# A nanobody against the N-terminal face of interleukin-1

The binder covers a surface of interleukin-1 formed mainly by a strand near the N-terminus and the loop that follows it. The loop offers charged side chains and exposed backbone, while a neighbouring patch is largely aliphatic and aromatic.

Target sequence: SYLTVTVTIMPCKYPESLEKGKGVPIYLGIKQPEMCLYCEDIGGKPTLQLKNQKILDLYNHAEPVKPFLFYHETTGRTSTFESVAFPGWFIASSETNQPIFLTSELGNVYNTAFQLDFKV

Starting nanobody (VHH): EVQLLESGGGEVQPGGSLRLSCAASGFTSSLSYMSWYRQAPGKQREWVSIIFPYDFTDYAESVKGRFTISRDNAKNTLYLQMSSLRAEDTAVYYCARSRYGGGPGNEGYYDYWGQGTLVTVKP

Predicted starting complex, target first:
């Protein structure tokens, strides 16, 4: 009753300019094709995108690349991912075969809590 | 209350090996930036190695290939495996923790430090 997606995670190495207390800043990607999750204001609304971007290049960048960063916070066995570039906006899923997206609505309408299973 | 306690230091011959431990309490180490630093007599404290969240690692150039940082999240313990030790590795070694970041040259980012363990490399 849920979709399983394999993602690549890498931490931000140099988060001095980022907000403290909000969880671990991370980059998120997929492998095939090699792309990264990215947040952009489209039409006045923070919108989750996929961009042709190697995650390792972001990891090696000297400065945090904020549009590609998410604060990873854990609560028990679940995780949330808040956009660094758009505070208050979280990765979310809906009930059906719809793409994941960003939402600022933290209620029962959209799911913003995910379970991560780390592959060895 | 966050506490870090180093152990495993001692005297060793050149070319020898030691494993340092840093027992952590008061936080979950798996989601922390943790580093080893060292301070030789009369010198400034220098960064040695870091383990990032999700166990990515990095090393100072002077120790690459000889030292390995790791952690055991079940024991909440950080390790530094040191091999091929040289006289210039003689120092007090410190572990340090940050929840929000870290890396080379960022000593002020670490909010908790251990008291250190002495490693002496002697002929």
């Amino acid at each position: 009753s849920y979709l399983t997606v394999t993602v690549t995670i890498m931490p931000c190495k140099y988060p001095e300019s980022l907000e403290k207390g909000k969880g671990v800043p991370i980059y998120l990607g997929i492998k095939q094709p090699e792309m990264c999750l990215y947040c952009e204001d489209i039409g006045g609304k923070p919108t989750l995108q996929l961009k042709n971007q190697k995650i390792l290049d972001l990891y090696n960048h000297a400065e945090p690349v904020k549009p590609f960063l998410f604060y990873h916070e854990t609560t028990g066995r679940t995780s949330t991912f808040e956009s660094v570039a758009f505070p208050g906006w979280f990765i979310a899923s809906s009930e059906t075969n719809q793409p994941i997206f960003l939402t600022s609505e933290l209620g029962n309408v959209y799911n913003t809590a995910f379970q991560l299973d780390f592959k060895v | 209350e966050v506490q870090l306690l180093e152990s495993g230091g001692g005297e060793v011959q050149p070319g020898g090996s030691l494993r340092l431990s840093c027992a952590a309490s008061g936080f979950t180490s798996s989601l922390s930036y943790m580093s080893w630093y060292r301070q030789a007599p009369g010198k400034q404290r220098e960064w040695v190695s870091i383990i990032f969240p999700y166990d990515f690692t990095d090393y100072a150039e002077s120790v690459k290939g000889r030292f390995t940082i790791s952690r055991d999240n079940a024991k909440n313990t950080l390790y530094l495996q040191m091999s091929s030790l040289r006289a210039e590795d003689t120092a007090v070694y410190y572990c340090a923790r940050s929840r929000y970041g870290g890396g080379p040259g960022n000593e002020g980012y670490y909010d908790y430090w251990g008291q250190g363990t002495l490693v002496t490399v002697k002929p």

Numbering is sequential along each chain and follows no antibody scheme. Nothing here has been tested in an assay: all structures and effects on binding are a model's predictions.

In the starting binder, CDR1 Tyr33 hydrogen-bonds to the backbone of target Cys12. In CDR2, Phe52 rests on target Pro11 and Lys13, Pro53 on Val24, and Phe56 on Met10 and Pro11, while Tyr54 lies against target Ile9, His72 and Phe118 and hydrogen-bonds to the histidine. In CDR3, Tyr100 meets target Lys20 and Gly21, and Tyr109 covers target Pro15, Glu16 and Lys20, with a hydrogen bond to the Pro15 backbone.

## Along the target's charged loop

The first variant swaps phenylalanine 52 to aspartate and tyrosine 109 to isoleucine, and it ranks worse than the start. The binder cannot be placed reliably, so its new contacts are unknown. Putting a carboxylate where a ring covered target Pro11 may be costly, but the two swaps cannot be separated here. Neither is kept.

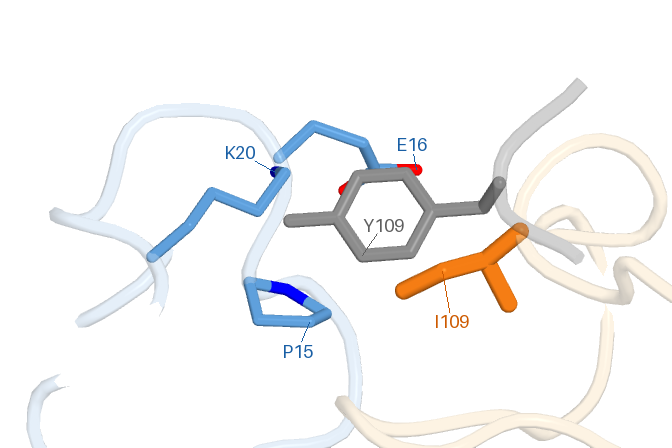
Tyrosine 109 to isoleucine, with the old side chain in gray, the new one in orange, and target Pro15, Glu16 and Lys20 in blue. In every panel, a dashed line is a polar contact in that particular model; a bond that most other predictions lack is treated as absent in the text.

Swapping glycine 102 to aspartate in CDR3 leaves predicted affinity about the same. Glycine only grazes target Lys13 and Pro15, whereas aspartate brings a negative charge near the equally negative target Glu16. Binder Tyr109 also loses its hold on target Pro15, at no evident net cost. The start remains the best design so far.

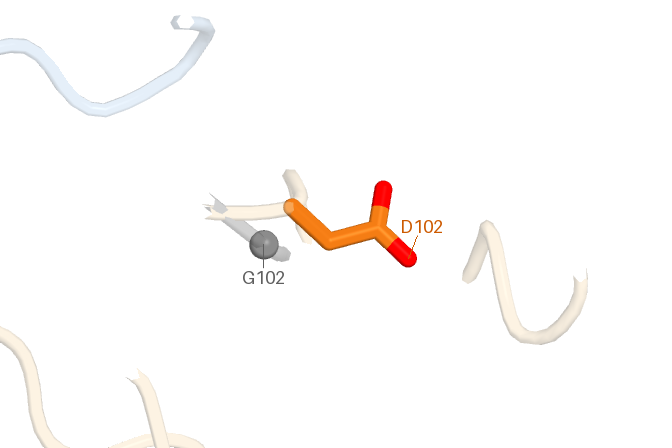
Glycine 102 to aspartate, with no target residue near enough to be drawn.

Glycine 102 to glutamate is predicted to be tolerated, without gain, and is not adopted. The longer acid lies against target Glu16 despite their like charges. Binder Tyr109 again releases target Pro15, but binder Tyr33 now touches that proline, and binder Gly103 makes a backbone hydrogen bond with target Lys13. These changes may offset one another.

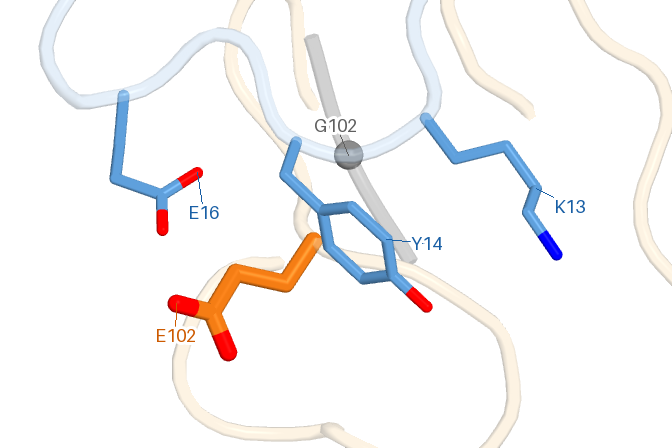
Glycine 102 to glutamate, beside target Lys13, Tyr14 and Glu16.

With tyrosine 109 changed to threonine, the variant ranks level with the start, which stays in place. Threonine still reaches target Glu16 but gives up Lys20 and Pro15, including the hydrogen bond. The large ring therefore seems to contribute less than its contacts suggest.

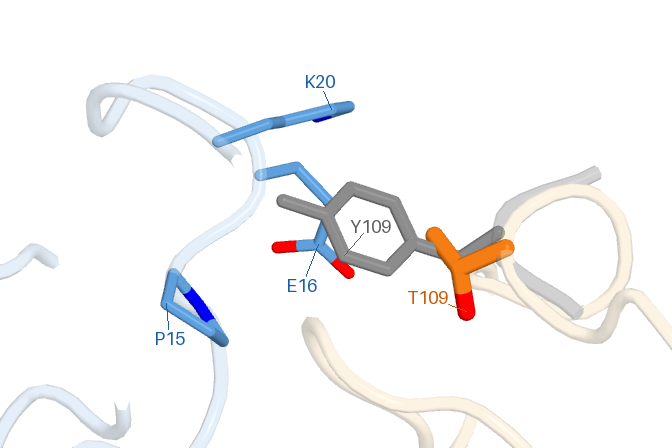
Tyrosine 109 to threonine, with target Pro15, Glu16 and Lys20.

Asparagine 106 to tyrosine, also in CDR3, makes little difference to the ranking. Asparagine skims target Tyr14 and Glu16; the ring settles against Glu16, and binder Asp58 gains a hydrogen bond to target Tyr59. The added contact brings no clear benefit, and the swap is set aside.

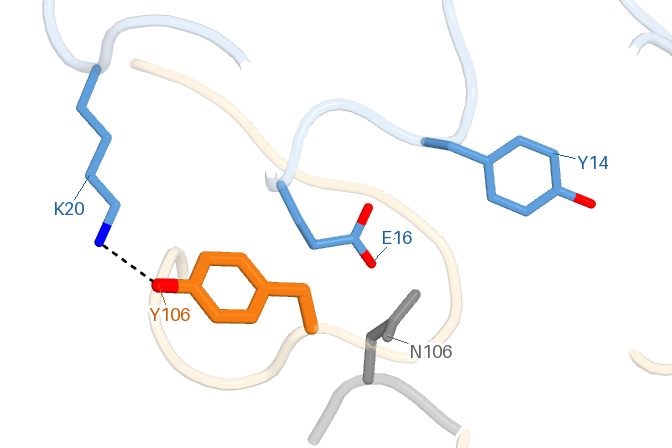
Asparagine 106 to tyrosine, near target Tyr14, Glu16 and Lys20.

After a swap of proline 104 to serine in CDR3, predicted affinity is essentially unchanged. Proline hardly reaches target Tyr14, while serine rests on it and hydrogen-bonds to target Glu16. An exposed hydrogen bond often gains little because it replaces bonds to water, which may apply here. Serine is not carried forward.

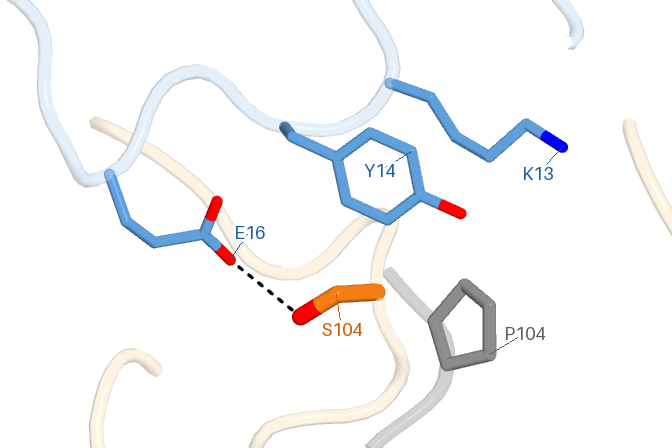
Proline 104 to serine, with the old binder laid onto the new pose beside target Lys13, Tyr14 and Glu16.

Tyrosine 100 to glutamate ranks about the same as the start and is not retained. The acid keeps contact with target Lys20 but not Gly21, and binder Tyr33 loses its hydrogen bond to target Cys12. Any attraction to the lysine may simply balance these losses.

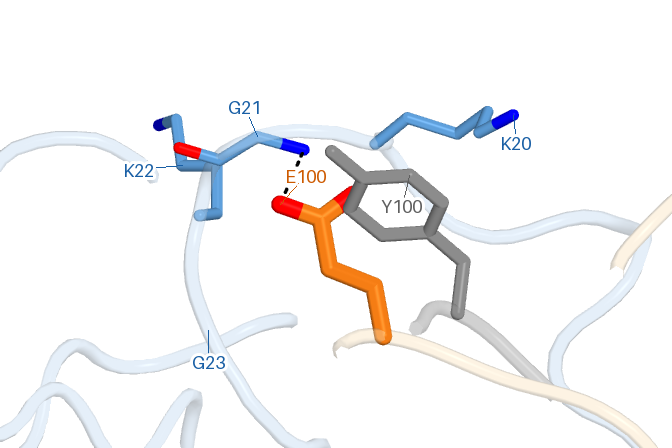
Tyrosine 100 to glutamate, with target Lys20, Gly21, Lys22 and Gly23.

## CDR1 and CDR2 near the target's strands

Changing tyrosine 33 to phenylalanine is predicted to be damaging, so tyrosine stays. The swap removes the hydroxyl that bonds to the backbone of target Cys12, and no dependable pose emerges. The hydroxyl appears useful, although that bond cannot be the whole explanation, since the preceding variant loses it without a net penalty.

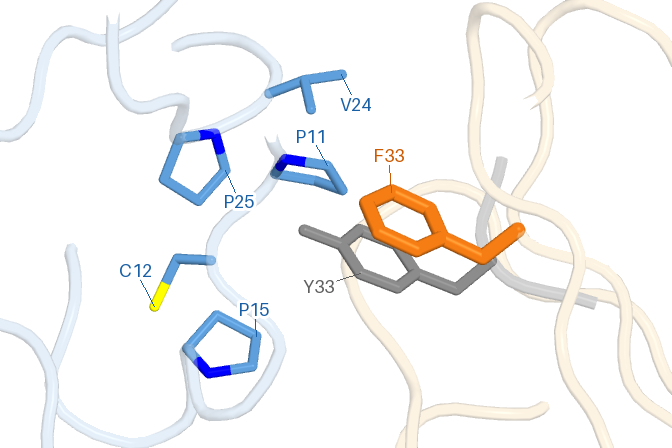
Tyrosine 33 to phenylalanine, among target Pro11, Cys12, Pro15, Val24 and Pro25.

Tyrosine 54 to lysine, combined with tyrosine 109 to arginine, leaves the ranking about where it was. The binder docks differently: lysine leaves the patch around target His72 and only brushes target Lys119, while arginine lies on target Val24 instead of the loop. The tie thus says little about either tyrosine in the original pose, and the pair is dropped.

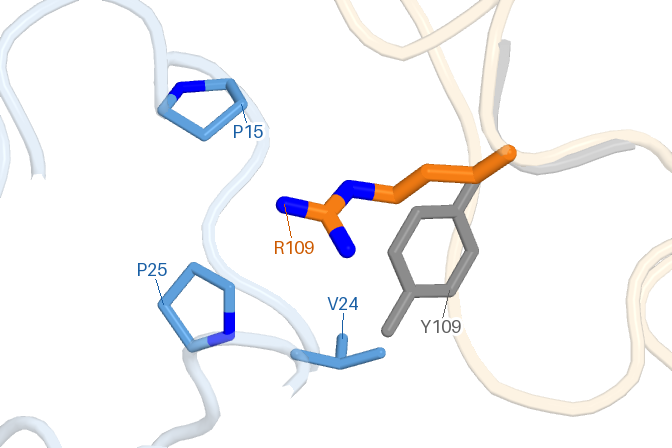
Tyrosine 109 to arginine, with the old binder laid onto the new pose near target Pro15, Val24 and Pro25.

Predicted affinity is lower when proline 53 is swapped to arginine. Proline sits against target Val24, whereas the variant has no trustworthy placement. A long, charged side chain may suit this nonpolar spot poorly, and removing proline may loosen CDR2. The start is still the best design so far.

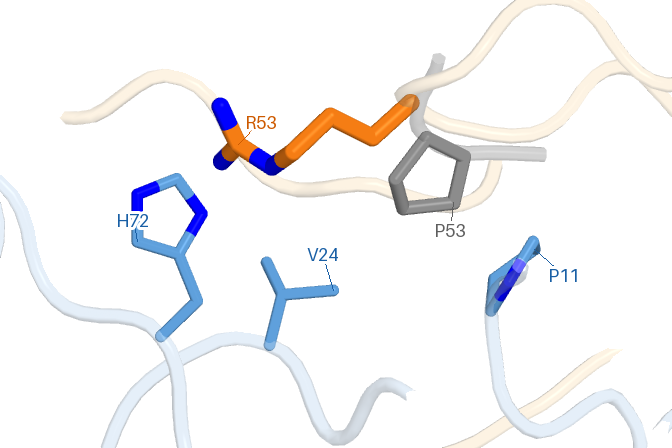
Proline 53 to arginine, with the variant laid onto the earlier design's pose beside target Pro11, Val24 and His72.

## CDR3 at target Lys13 and Lys20

Proline 104 to valine ranks far better and becomes the best design so far. In place of proline's glancing contact with target Tyr14, valine lies against target Lys13, and their backbones hydrogen-bond. The pose shifts, bringing binder Asp58 into a hydrogen bond with target Tyr59 and moving binder Tyr54 off target Ile9 and onto Val24. Binder Tyr33 and Tyr109 lose their bonds to the target backbone.

Unlike proline, valine has a backbone NH to donate. So does serine, which brings no gain, so valine's branched, nonpolar side chain probably matters too, perhaps by favoring an extended backbone.

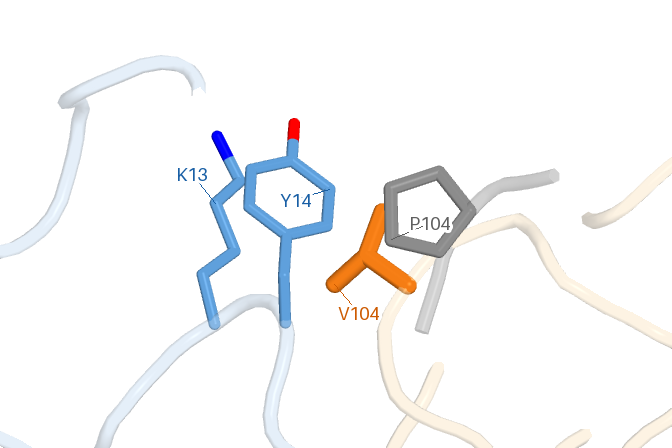
Proline 104 to valine, with the old binder laid onto the new pose beside target Lys13 and Tyr14.

On this background, tyrosine 100 to aspartate is predicted to be advantageous and is carried forward. Aspartate retains target Lys20 and gives up Gly21, while binder Phe56 trades target Ile9 for Tyr59. A short acid plausibly complements the lysine, though no salt bridge is modelled. Glutamate is neutral on the starting background, so the difference could reflect either side-chain length or the shifted pose.

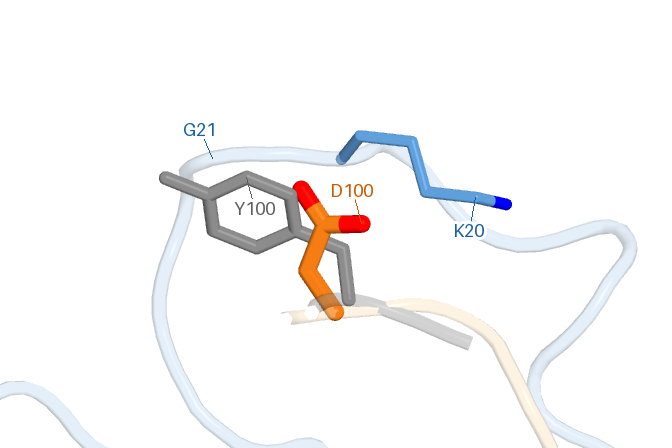
Tyrosine 100 to aspartate, next to target Lys20 and Gly21.

## Around target Pro11 and His72

With proline 53 swapped to tyrosine and glycine 102 to tryptophan, the modelled interface deteriorates. In a shifted pose, the new tyrosine leaves target Val24 for Ile9, His72 and Phe118, hydrogen-bonding to His72. Tryptophan spans target Pro11, Lys13 and Tyr59, where glycine only skirted Pro15, and binder Phe52 loses target Lys13 and Tyr59. The bulky rings may displace useful contacts, but neither can be blamed alone. Both are discarded.

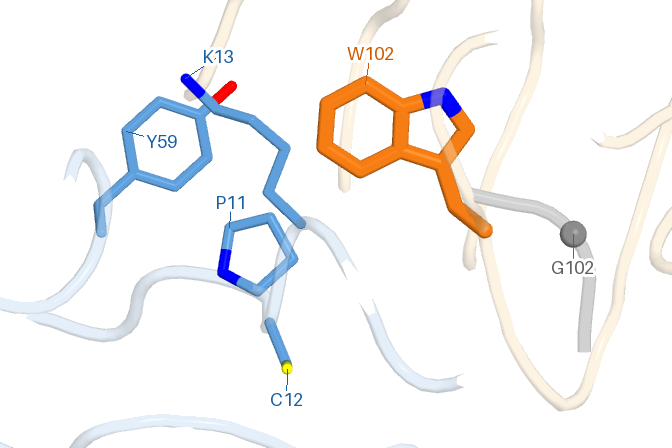
Glycine 102 to tryptophan, with target Pro11, Cys12, Lys13 and Tyr59.

With phenylalanine 52 swapped to leucine and tyrosine 109 to glycine, the modelled interface improves, and both swaps are kept. Leucine holds target Pro11 and Lys13 but not Tyr59; glycine gives up target Glu16 and makes no lasting contact. Binder Tyr33 regains its bond to target Cys12, binder Pro53 reaches target Pro11, and binder Tyr54 returns from target Val24 to Ile9, although binder Asp58 parts from target Tyr59. Less bulk may let the neighbours seat better, but the credit belongs to the pair.

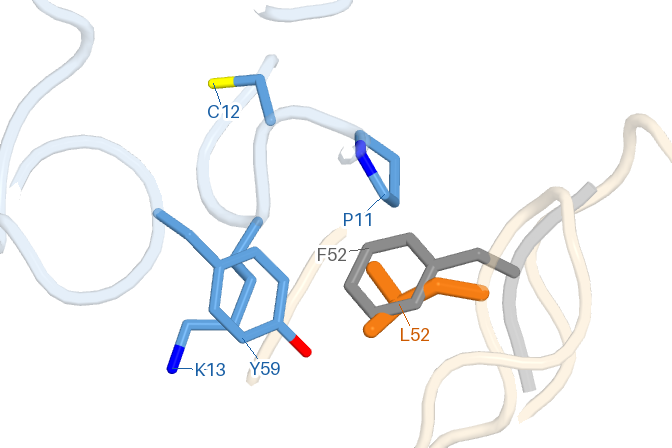
Phenylalanine 52 to leucine, with target Pro11, Cys12, Lys13 and Tyr59.

Tyrosine 54 to valine ranks far worse than the best design so far and is rejected. Valine still touches target Ile9 and Phe118 but loses Ile26 and His72, along with the hydrogen bond. As the pose shifts, binder Tyr33 moves from target Cys12 and Pro15 to Val24 and Ile26, and binder Leu52 loses target Lys13. Nonpolar character alone seems insufficient: in this pose the patch appears to need tyrosine's reach, its hydroxyl or both.

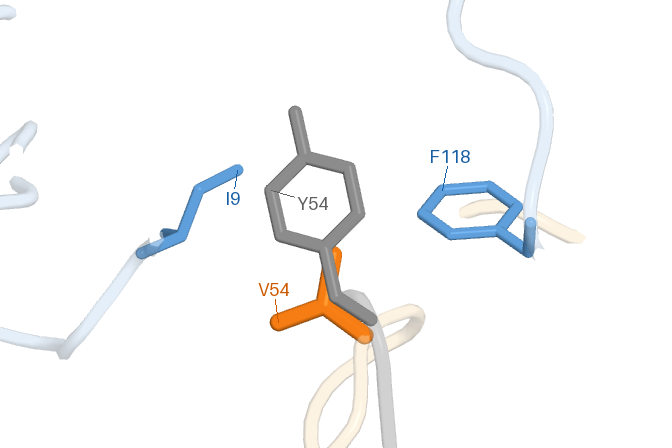
Tyrosine 54 to valine, with the old binder laid onto the new pose beside target Ile9 and Phe118.

## The interface as a whole

The best design overall carries Leu52, Asp100, Val104 and Gly109. It ranks far better than the start, and its interface is predicted with moderate confidence.

Final sequence: EVQLLESGGGEVQPGGSLRLSCAASGFTSSLSYMSWYRQAPGKQREWVSIILPYDFTDYAESVKGRFTISRDNAKNTLYLQMSSLRAEDTAVYYCARSRDGGGVGNEGGYDYWGQGTLVTVKP

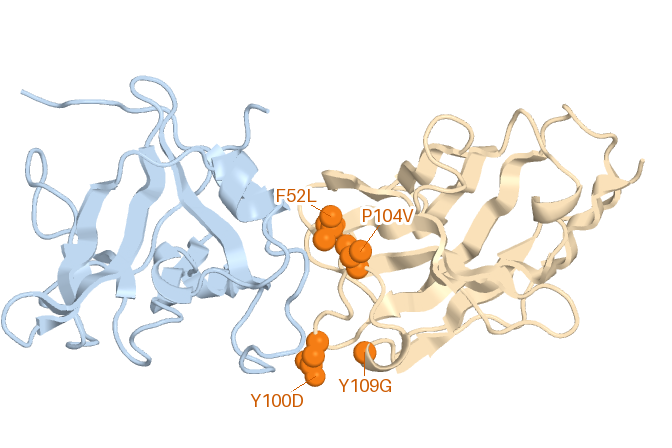
The whole final complex, with the target in pale blue, the binder in pale orange and the side chains that differ from the start as orange spheres.

The predictions favor an interface built on CDR2. Binder Tyr54 covers target Ile9, Ile26, His72 and Phe118 and hydrogen-bonds to the histidine. Compact, nonpolar Leu52 and Pro53, with aromatic Phe56, gather around target Pro11. Binder Asp58 forms a salt bridge with target Lys13, and CDR1 Tyr33 offers its hydroxyl to the backbone of target Cys12.

Along the charged loop, the predictions favor modest side chains in CDR3: valine at 104, pairing backbones with target Lys13, and aspartate at 100 beside target Lys20. Binder Asn106 rests on target Glu16, and position 109 needs no ring. Extra contact with Glu16 brings no predicted gain. The models argue against shortening binder Tyr54 to valine, removing the Tyr33 hydroxyl or placing arginine at 53. From paired swaps only, they also caution against an acid at 52 and large rings at 53 and 102.